# Substitutions in a minibinder against elongation factor Tu

The target comes from a Eubacteriales elongation factor Tu, the protein that delivers aminoacyl-tRNA to the ribosome, and may represent just one domain of it.

Target sequence: MLEFVADIYLYEENGGAMKGDGWSGMMPQLNMDGKFVMSKILANKPLKKGEWHEVIIQLPYGDKFEYIKETIKEGYEFKLNFGGKILGIGRVKLM

Starting minibinder, 87 residues: NFVLSADFSAIKNAVISGLEFDPNDPEVQEAVKEAKDIPLMRKLVKAAQSGKLKLSKKEKKKVLKSLKKKASEEDKKQLDFYESFID

Structure prediction before any mutation:
């Protein structure tokens, strides 16, 4: 399991927005330059859309693959996806 | 440290929403190895690996109903989230 602190932003806009706010324990796809990586988001409060949040992201298998470990570093920018839609964006803050 | 067991929600997401994962992706293959003999999940993963899994809206709802039968409360919340993306 690979774990890191990130800043994330969940879109409010039509066409890519979730119907509700994010929550601690949600499992979106982390879009790593077009490669989807399994993720779980942990937070101490609801993730209101349209705001930046500092969260913990867990990649259940991220420690098993060099291409993930080599990419997921401080400052790396990624998207959050589900169902062919973009839910939001993020950036690795602390490893 | 506790070990977070792999929740196969990313595979479930890919299957429910169409093929978002490459079936040749090493992470997907690792997750499949950890998916013990769950008949519904095995069928869905096998179809996704063939690259031919395209579920109708009706079939997606049927899959979600089946998954909810065995889901914890947390998993049901995640499955309801997935259902919100079905057209």
């Amino acid at each position: 399991m690979l774990e890191f602190v990130a800043d994330i932003y969940l879109y409010e806009e039509n066409g890519g927005a979730m119907k509700g706010d994010g929550w601690s324990g949600m499992m979106p796809q982390l879009n790593m330059d077009g490669k989807f990586v399994m993720s779980k988001i942990l937070a101490n409060k609801p993730l209101k859309k349209g705001e930046w949040h500092e969260v913990i992201i867990q990649l259940p298998y991220g420690d098993k693959f060099e291409y993930i470990k080599e990419t997921i570093k401080e400052g790396y920018e990624f998207k959050l996806n589900f169902g062919g839609k973009i839910l939001g964006i993020g950036r690795v803050k602390l490893m | 440290n506790f070990v977070l067991s792999a929740d196969f929600s990313a595979i479930k997401n890919a299957v429910i929403s169409g093929l978002e994962f490459d079936p040749n992706d090493p992470e997907v293959q690792e997750a499949v190895k950890e998916a013990k003999d769950i008949p519904l999940m095995r069928k869905l993963v096998k179809a996704a690996q063939s690259g031919k899994l395209k579920l109708s809206k009706k079939e997606k709802k049927k899959v979600l109903k089946s998954l909810k039968k065995k889901a914890s409360e947390e998993d049901k919340k995640q499955l309801d989230f997935y259902e919100s993306f079905i057209d």

The site is mostly strands and loops. It offers aromatic side chains (Trp23, Tyr61, Phe65, Phe82), several methionines (including Met18, Met27 and Met38) and a few lysines, such as Lys64. All structures and binding outcomes here are computer predictions, ranked by a model's score for the interface rather than measured.

## Trial 1: Glu27Asp

In the starting binder, Glu27 of helix 2 lies against target Val37, Met38, Tyr61 and Phe65 and hydrogen-bonds to the Met38 backbone. With aspartate there, predicted affinity is lower, and glutamate stays.

The model cannot place this variant reliably. Since the charge is unchanged, a likely explanation is that the shorter side chain cannot reach the target backbone.

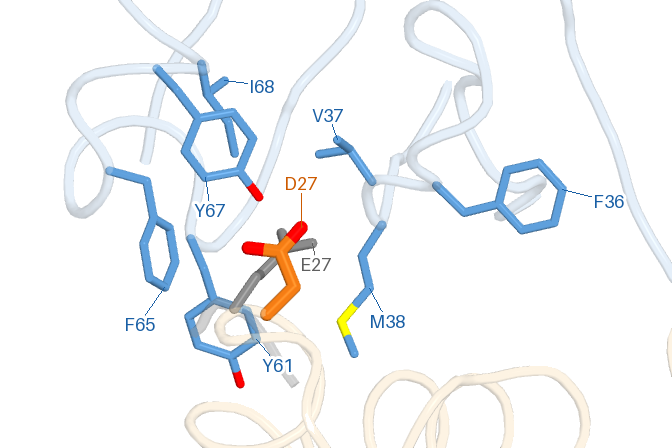
Glu27Asp near target Val37, Met38, Tyr61 and Phe65, with the old side chain gray, the new one orange and target residues blue. In every panel, a dashed line is a polar contact in that particular model; the text counts only contacts that most of the models share.

## Trial 2: Ala10Ile and Ala31Tyr

Two binder alanines grow together: Ala10 in helix 1, which has no steady target contact, and Ala31 in helix 2, which rests on target Met38 and Tyr61. The pair is inferior by the score and is dropped.

No dependable pose emerges. Tyrosine may crowd a spot that fits a methyl group, but this trial cannot separate the two substitutions.

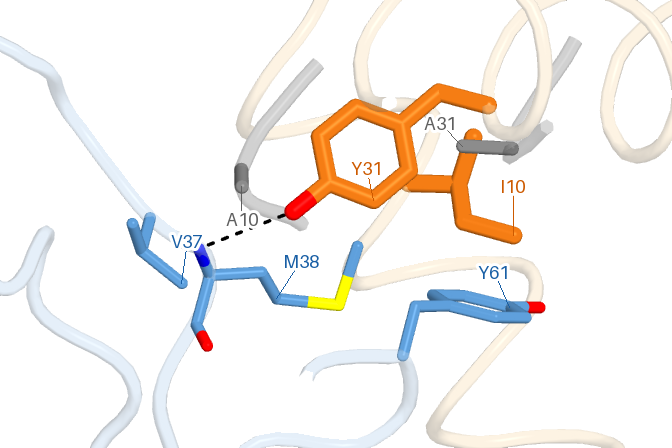
Ala31Tyr and Ala10Ile with target Val37, Met38 and Tyr61.

## Trial 3: Ala10Ser

Binder Ala10, still without a steady partner, becomes serine. Predicted affinity is about the same, so the start remains the best design so far.

Serine grazes target Tyr61, while binder Asn13 and Ile16 pick up target Met27 and Phe82, respectively. A small polar group seems tolerated, though the added contacts bring no evident benefit.

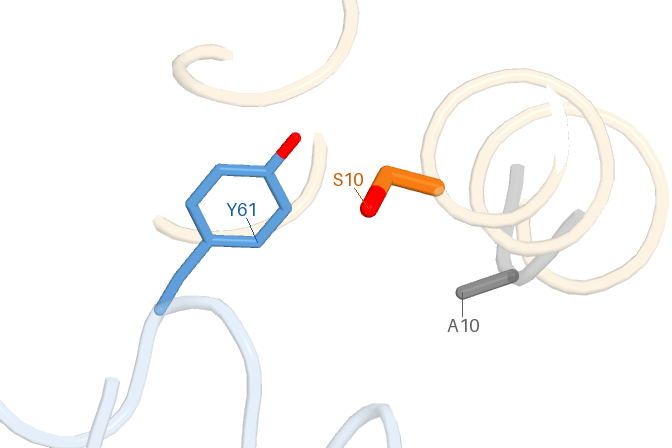
Ala10Ser beside target Tyr61, with the old binder overlaid on the new pose.

## Trial 4: Gln78Phe

Binder Gln78, in helix 5, leans on target Met27 and hydrogen-bonds to its backbone. Replacing it with phenylalanine lowers predicted affinity, and glutamine is retained.

The modelled complex is too uncertain to read contacts from. A phenyl ring could suit a methionine neighbor, but it cannot replace the amide's hydrogen bond, which is the probable cost.

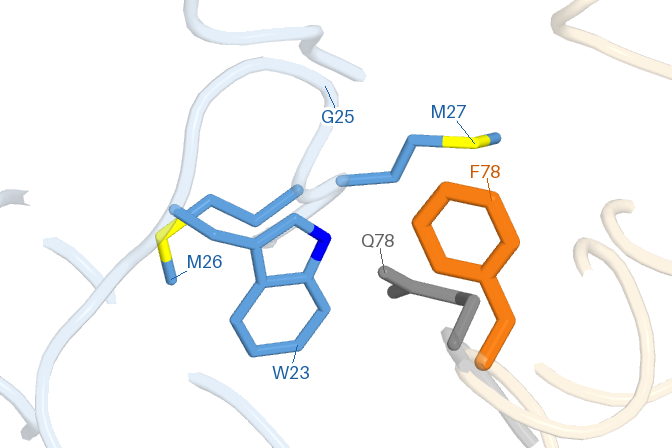
Gln78Phe with target Trp23, Gly25, Met26 and Met27.

## Trial 5: Tyr82Met

Methionine replaces binder Tyr82, a helix 5 residue that sits against the target's Phe82. The variant is superior by the score and becomes the best design so far.

Methionine touches the same target ring, so the contacts alone do not explain the gain. Its flexible, nonpolar chain may settle there more easily than a rigid phenol.

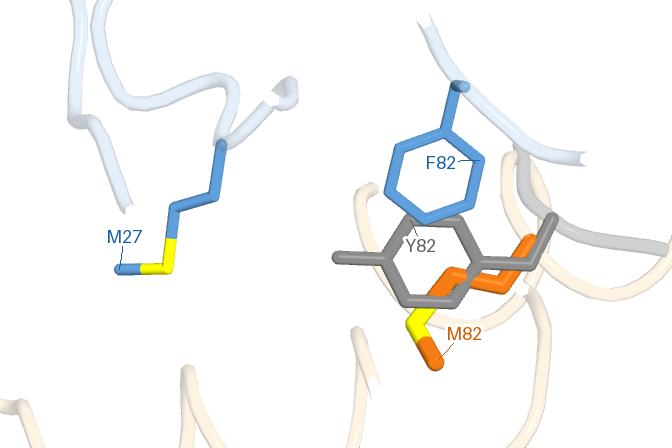
Binder Tyr82Met beside target Met27 and Phe82.

## Trial 6: Glu20Asp and Phe81Trp

Binder Glu20, in a loop, only brushes target Phe36 and Gly84, while binder Phe81, in helix 5, contacts target Met18, Trp23 and Phe82. With aspartate and tryptophan in their places, predicted affinity is higher, and both are carried forward.

Asp20 has no steady partner. Trp81 keeps the old ring's neighbors and adds target Met26, Pro28 and Leu87. Binder Asn13 also gains target Phe82, while binder Lys12 leaves target Met27. Fuller coverage of the hydrophobic patch is a tempting explanation, but neither substitution can be credited alone.

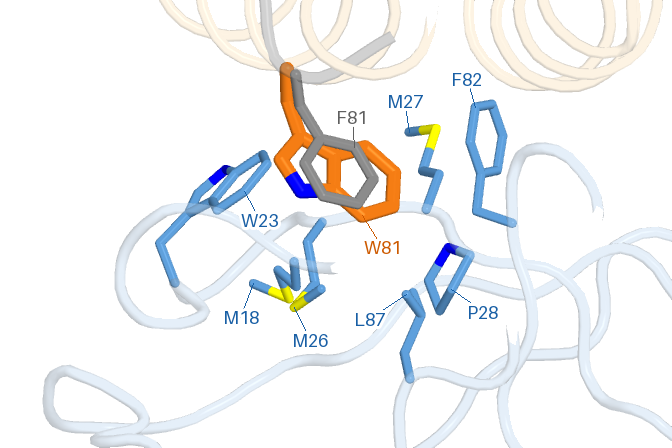
Phe81Trp among target Met18, Trp23, Met26, Pro28, Phe82 and Leu87.

## Trial 7: Asn13Gln

Binder Asn13 in helix 1, now against target Phe82, is lengthened to glutamine. The score hardly moves, and asparagine stays.

Glutamine just reaches target Met38. Binder Glu34 loses a salt bridge to target Lys64, and binder Phe85 loses target Ala17, suggesting that these contacts count for little.

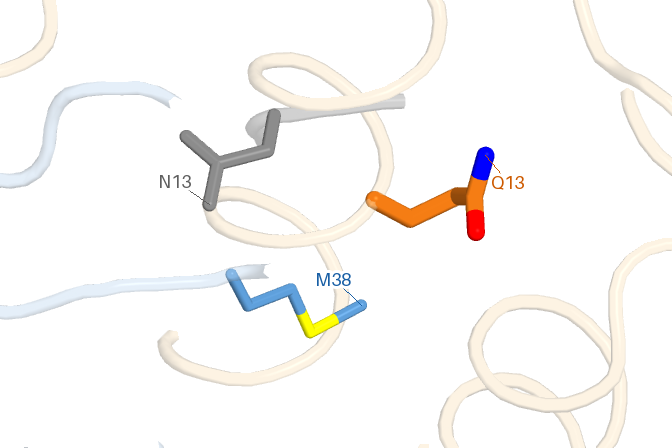
Asn13Gln near target Met38, with the old binder superimposed on the new pose.

## Trial 8: Glu30Met

In helix 2, binder Glu30 contacts target Tyr61 and Lys64, forming a salt bridge with the lysine. Methionine here leaves predicted affinity essentially unchanged and is not adopted.

It touches both residues plus target Phe65, while binder Asn13 loses target Phe82 and binder Glu34 loses its own bridge to Lys64. Nonpolar packing may be making up for the lost charge pairing.

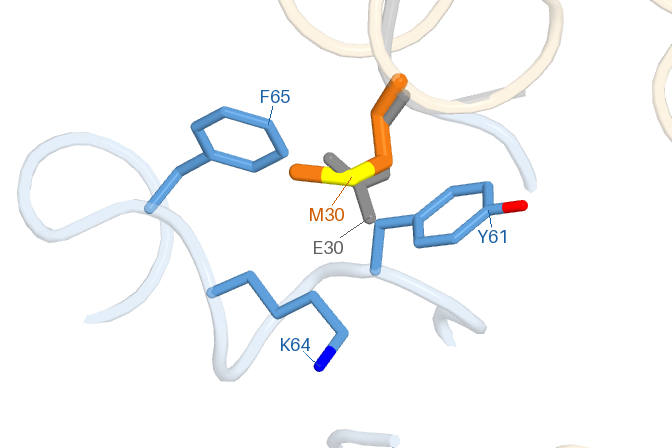
Glu30Met with target Tyr61, Lys64 and Phe65.

## Trial 9: Ala31Tyr

Binder Ala31, resting on target Met38 and Tyr61, now becomes tyrosine with no accompanying substitution. The result is inferior by the score to the best design so far, so alanine remains.

Tyrosine keeps both partners, but binder Glu27 loses its packing against those same residues, and binder Asn13 leaves target Phe82. The ring probably displaces its neighbor one helical turn away, which may also have contributed in trial 2.

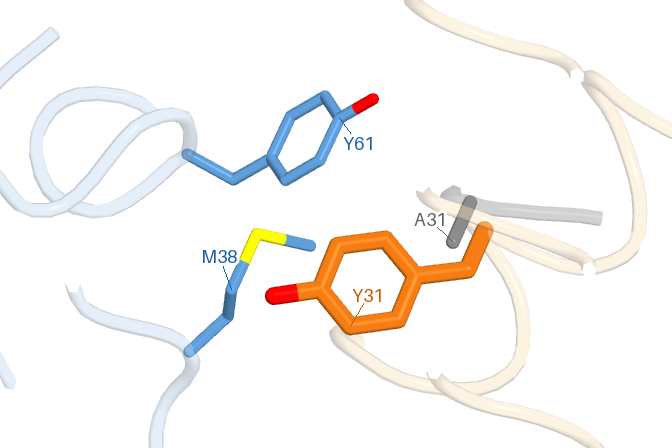
Ala31Tyr against target Met38 and Tyr61.

## Trial 10: Lys12Leu

Leucine replaces binder Lys12 in helix 1, which at this point makes no consistent target contact. Predicted affinity is higher, and Leu12 joins the best design so far.

Leucine has no steady contact either. Elsewhere, binder Leu4 and Ala6 gain target Met27, and Ala6 also reaches target Pro60. Binder Glu34 loses its hydrogen bond to target Tyr61, and binder Phe85 leaves target Ala17. The effect looks indirect, perhaps through how helix 1 is seated.

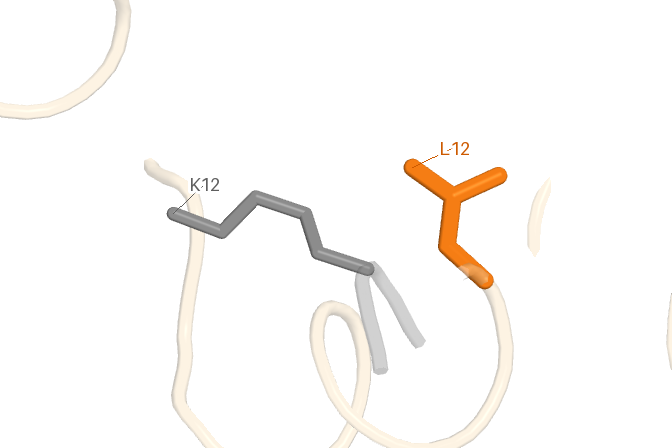
Lys12Leu, with no target residue near enough to draw.

## Trial 11: Trp81Phe

Binder Trp81, spanning target Met18, Trp23, Met26, Pro28, Phe82 and Leu87, reverts to phenylalanine. The two versions are comparable by the score, and tryptophan is kept.

The smaller ring gives up Met26 and Pro28. Binder Asn13 loses hydrogen bonds to target Gln29 and the Gly83 backbone, and binder Phe85 loses target Met18. Either aromatic seems sufficient in this background, a reason for caution about crediting trial 6 to tryptophan.

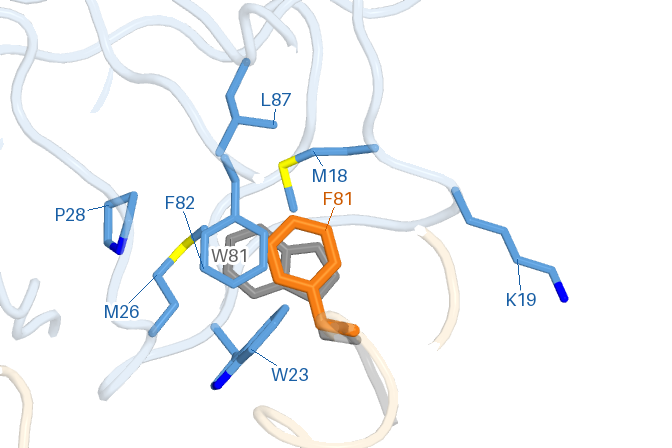
Trp81Phe among target Met18, Trp23, Met26, Pro28, Phe82 and Leu87.

## Trial 12: Trp81Asp

The same binder tryptophan, on the same hydrophobic patch, becomes aspartate. Predicted affinity is far lower, and the substitution is discarded.

Aspartate retains only target Trp23 and Phe82. Binder Met82 loses target Phe82 and binder Phe85 loses target Met18 and Gly83, although binder Leu19 gains target Phe36 and Gly83. A short, charged group probably leaves the patch poorly covered and is costly to strip of water, problems neither aromatic has.

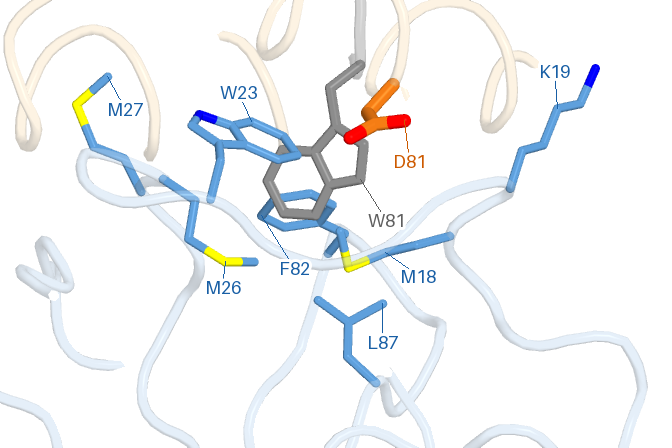
Trp81Asp with target Met18, Trp23, Met26, Phe82 and Leu87.

## Trial 13: Ala6Trp and Glu27Ile

Binder Ala6 in helix 1 touches target Met27 and Pro60. Binder Glu27 contacts target Val37, Met38, Tyr61, Phe65 and Ile68 and bonds to the Met38 backbone. Changing them to tryptophan and isoleucine gives a design inferior by the score, and neither is kept.

Trp6 lies on target Lys40, Gln58 and Pro60, while Ile27 only skims Val37 and Tyr61. Binder Asp7, Glu30 and Ala31 lose packing on target Met38, Lys64 and Tyr61, respectively. Losing the backbone hydrogen bond would fit trial 1, but the bulky tryptophan may share the blame.

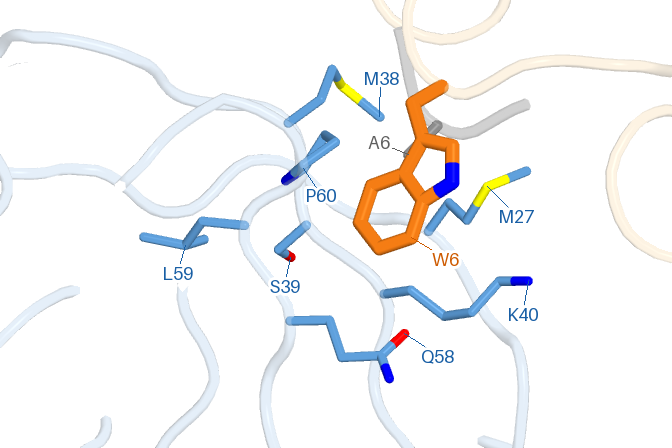
Ala6Trp near target Met27, Lys40, Gln58 and Pro60.

## Trial 14: Asp7Gly

Binder Asp7, in helix 1, contacts target Met38 and Tyr61 and hydrogen-bonds to the tyrosine. Cutting it back to glycine raises predicted affinity, and Gly7 is carried forward.

Glycine makes only glancing contact with Met38. Binder Glu34 regains its hydrogen bond to Tyr61 and gives up its salt bridge to target Lys64. The two binder carboxylates may have been competing for the tyrosine, or helix 1 may simply fit better with less bulk.

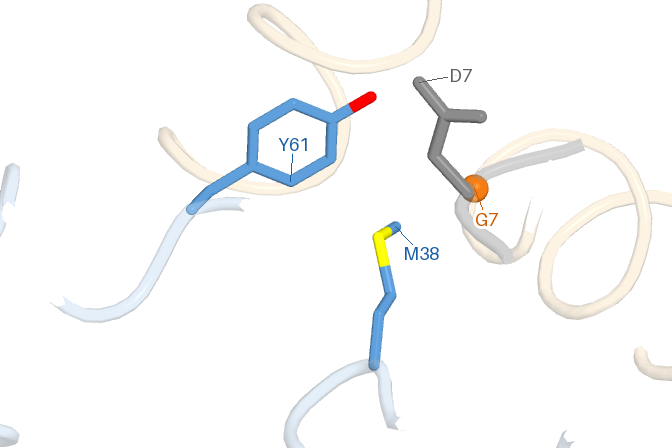
Asp7Gly beside target Met38 and Tyr61.

## Trial 15: Gly7Trp

Tryptophan replaces binder Gly7, which scarcely reaches target Met38. By the score this is inferior, so glycine stays.

The indole does settle on Met38. Binder Ser9 gains a hydrogen bond to the target Met27 backbone, and binder Asn13 and Ile16 add packing. However, binder Ala6, Ser17 and Leu19 lose target Met27, Gly83 and Gly84, respectively. Bulk here seems to shift helix 1, consistent with glycine also outranking aspartate.

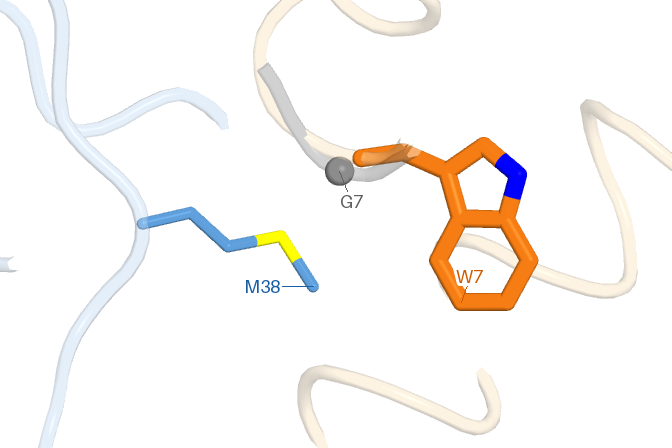
Gly7Trp next to target Met38.

## Trial 16: Glu34Ile

Binder Glu34 in helix 2, which lies against target Tyr61 and hydrogen-bonds to it, becomes isoleucine. Predicted affinity falls, and glutamate is retained.

Isoleucine finds no steady partner. Helix 1 contacts rearrange, with binder Ala6 trading target Met27 for Tyr61, and binder Asp25 loses a salt bridge to target Lys35. The tyrosine is probably better served by a long hydrogen-bond acceptor than by a branched hydrocarbon.

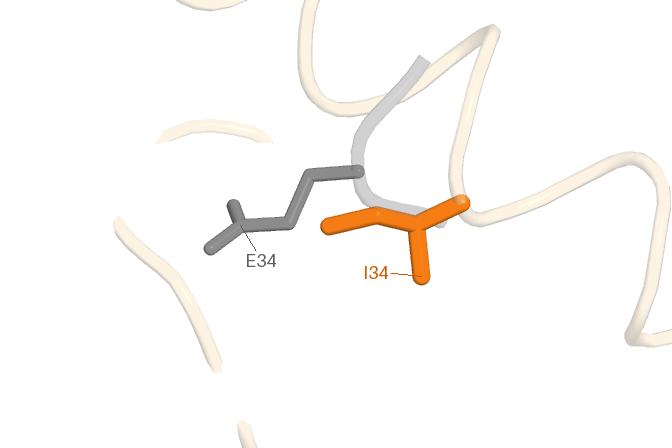
Glu34Ile, with the old binder overlaid on the new pose and no target residue close enough to draw.

## Trial 17: Leu19Pro

Proline replaces binder Leu19, a loop residue resting on target Gly84. The variant has lower predicted affinity and is set aside.

Proline only grazes target Phe36. Binder Asp20 now contacts Phe36 and hydrogen-bonds to the target backbone at Gly83 and Gly84, while binder Phe85 loses target Met18. Proline's restricted backbone may reshape the loop at a cost that the new bonds do not repay.

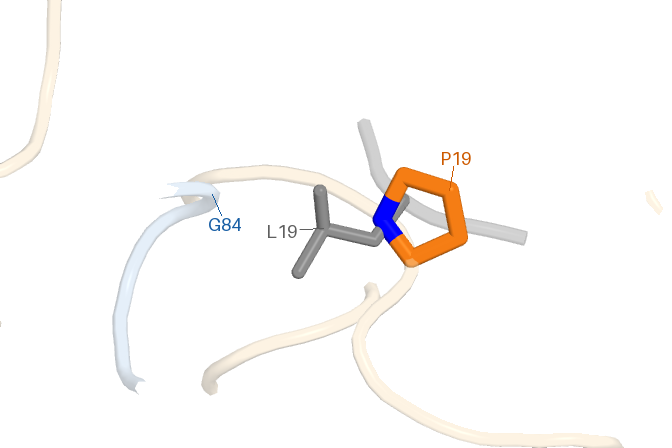
Leu19Pro near target Gly84.

## The final design and what the target favors

The overall best is the design from trial 14, carrying Asp7Gly, Lys12Leu, Glu20Asp, Phe81Trp and Tyr82Met. Its predicted affinity is far higher than that of the start, and its interface is modelled with confidence.

Final sequence: NFVLSAGFSAILNAVISGLDFDPNDPEVQEAVKEAKDIPLMRKLVKAAQSGKLKLSKKEKKKVLKSLKKKASEEDKKQLDWMESFID

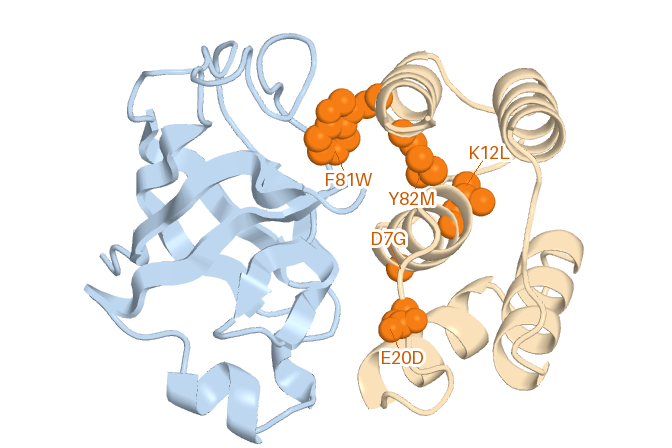
The whole final complex, with the target pale blue, the binder pale orange and side chains that differ from the start as orange spheres.

The predictions favor a hydrophobic face on binder helix 5, set against target Met18, Trp23, Phe82 and Leu87. On the binder, that means tryptophan or phenylalanine at 81 and methionine over tyrosine at 82, alongside Phe85, which is never varied.

They also favor polar side chains with enough reach to hydrogen-bond: binder Gln78 to the target Met27 backbone, binder Glu27 to the target Met38 backbone, and binder Glu34 to target Tyr61. Binder positions 7 and 31 do best when small, and leucine outranks lysine at 12 without steady target contact. Positions 10, 13 and 30 tolerate serine, glutamine and methionine, respectively.

Above all, the predictions argue against aspartate at binder position 81. They also disfavor large rings at 7 or 31, proline at 19, a shorter acid at 27, and nonpolar replacements for the hydrogen-bonding residues at 34 and 78.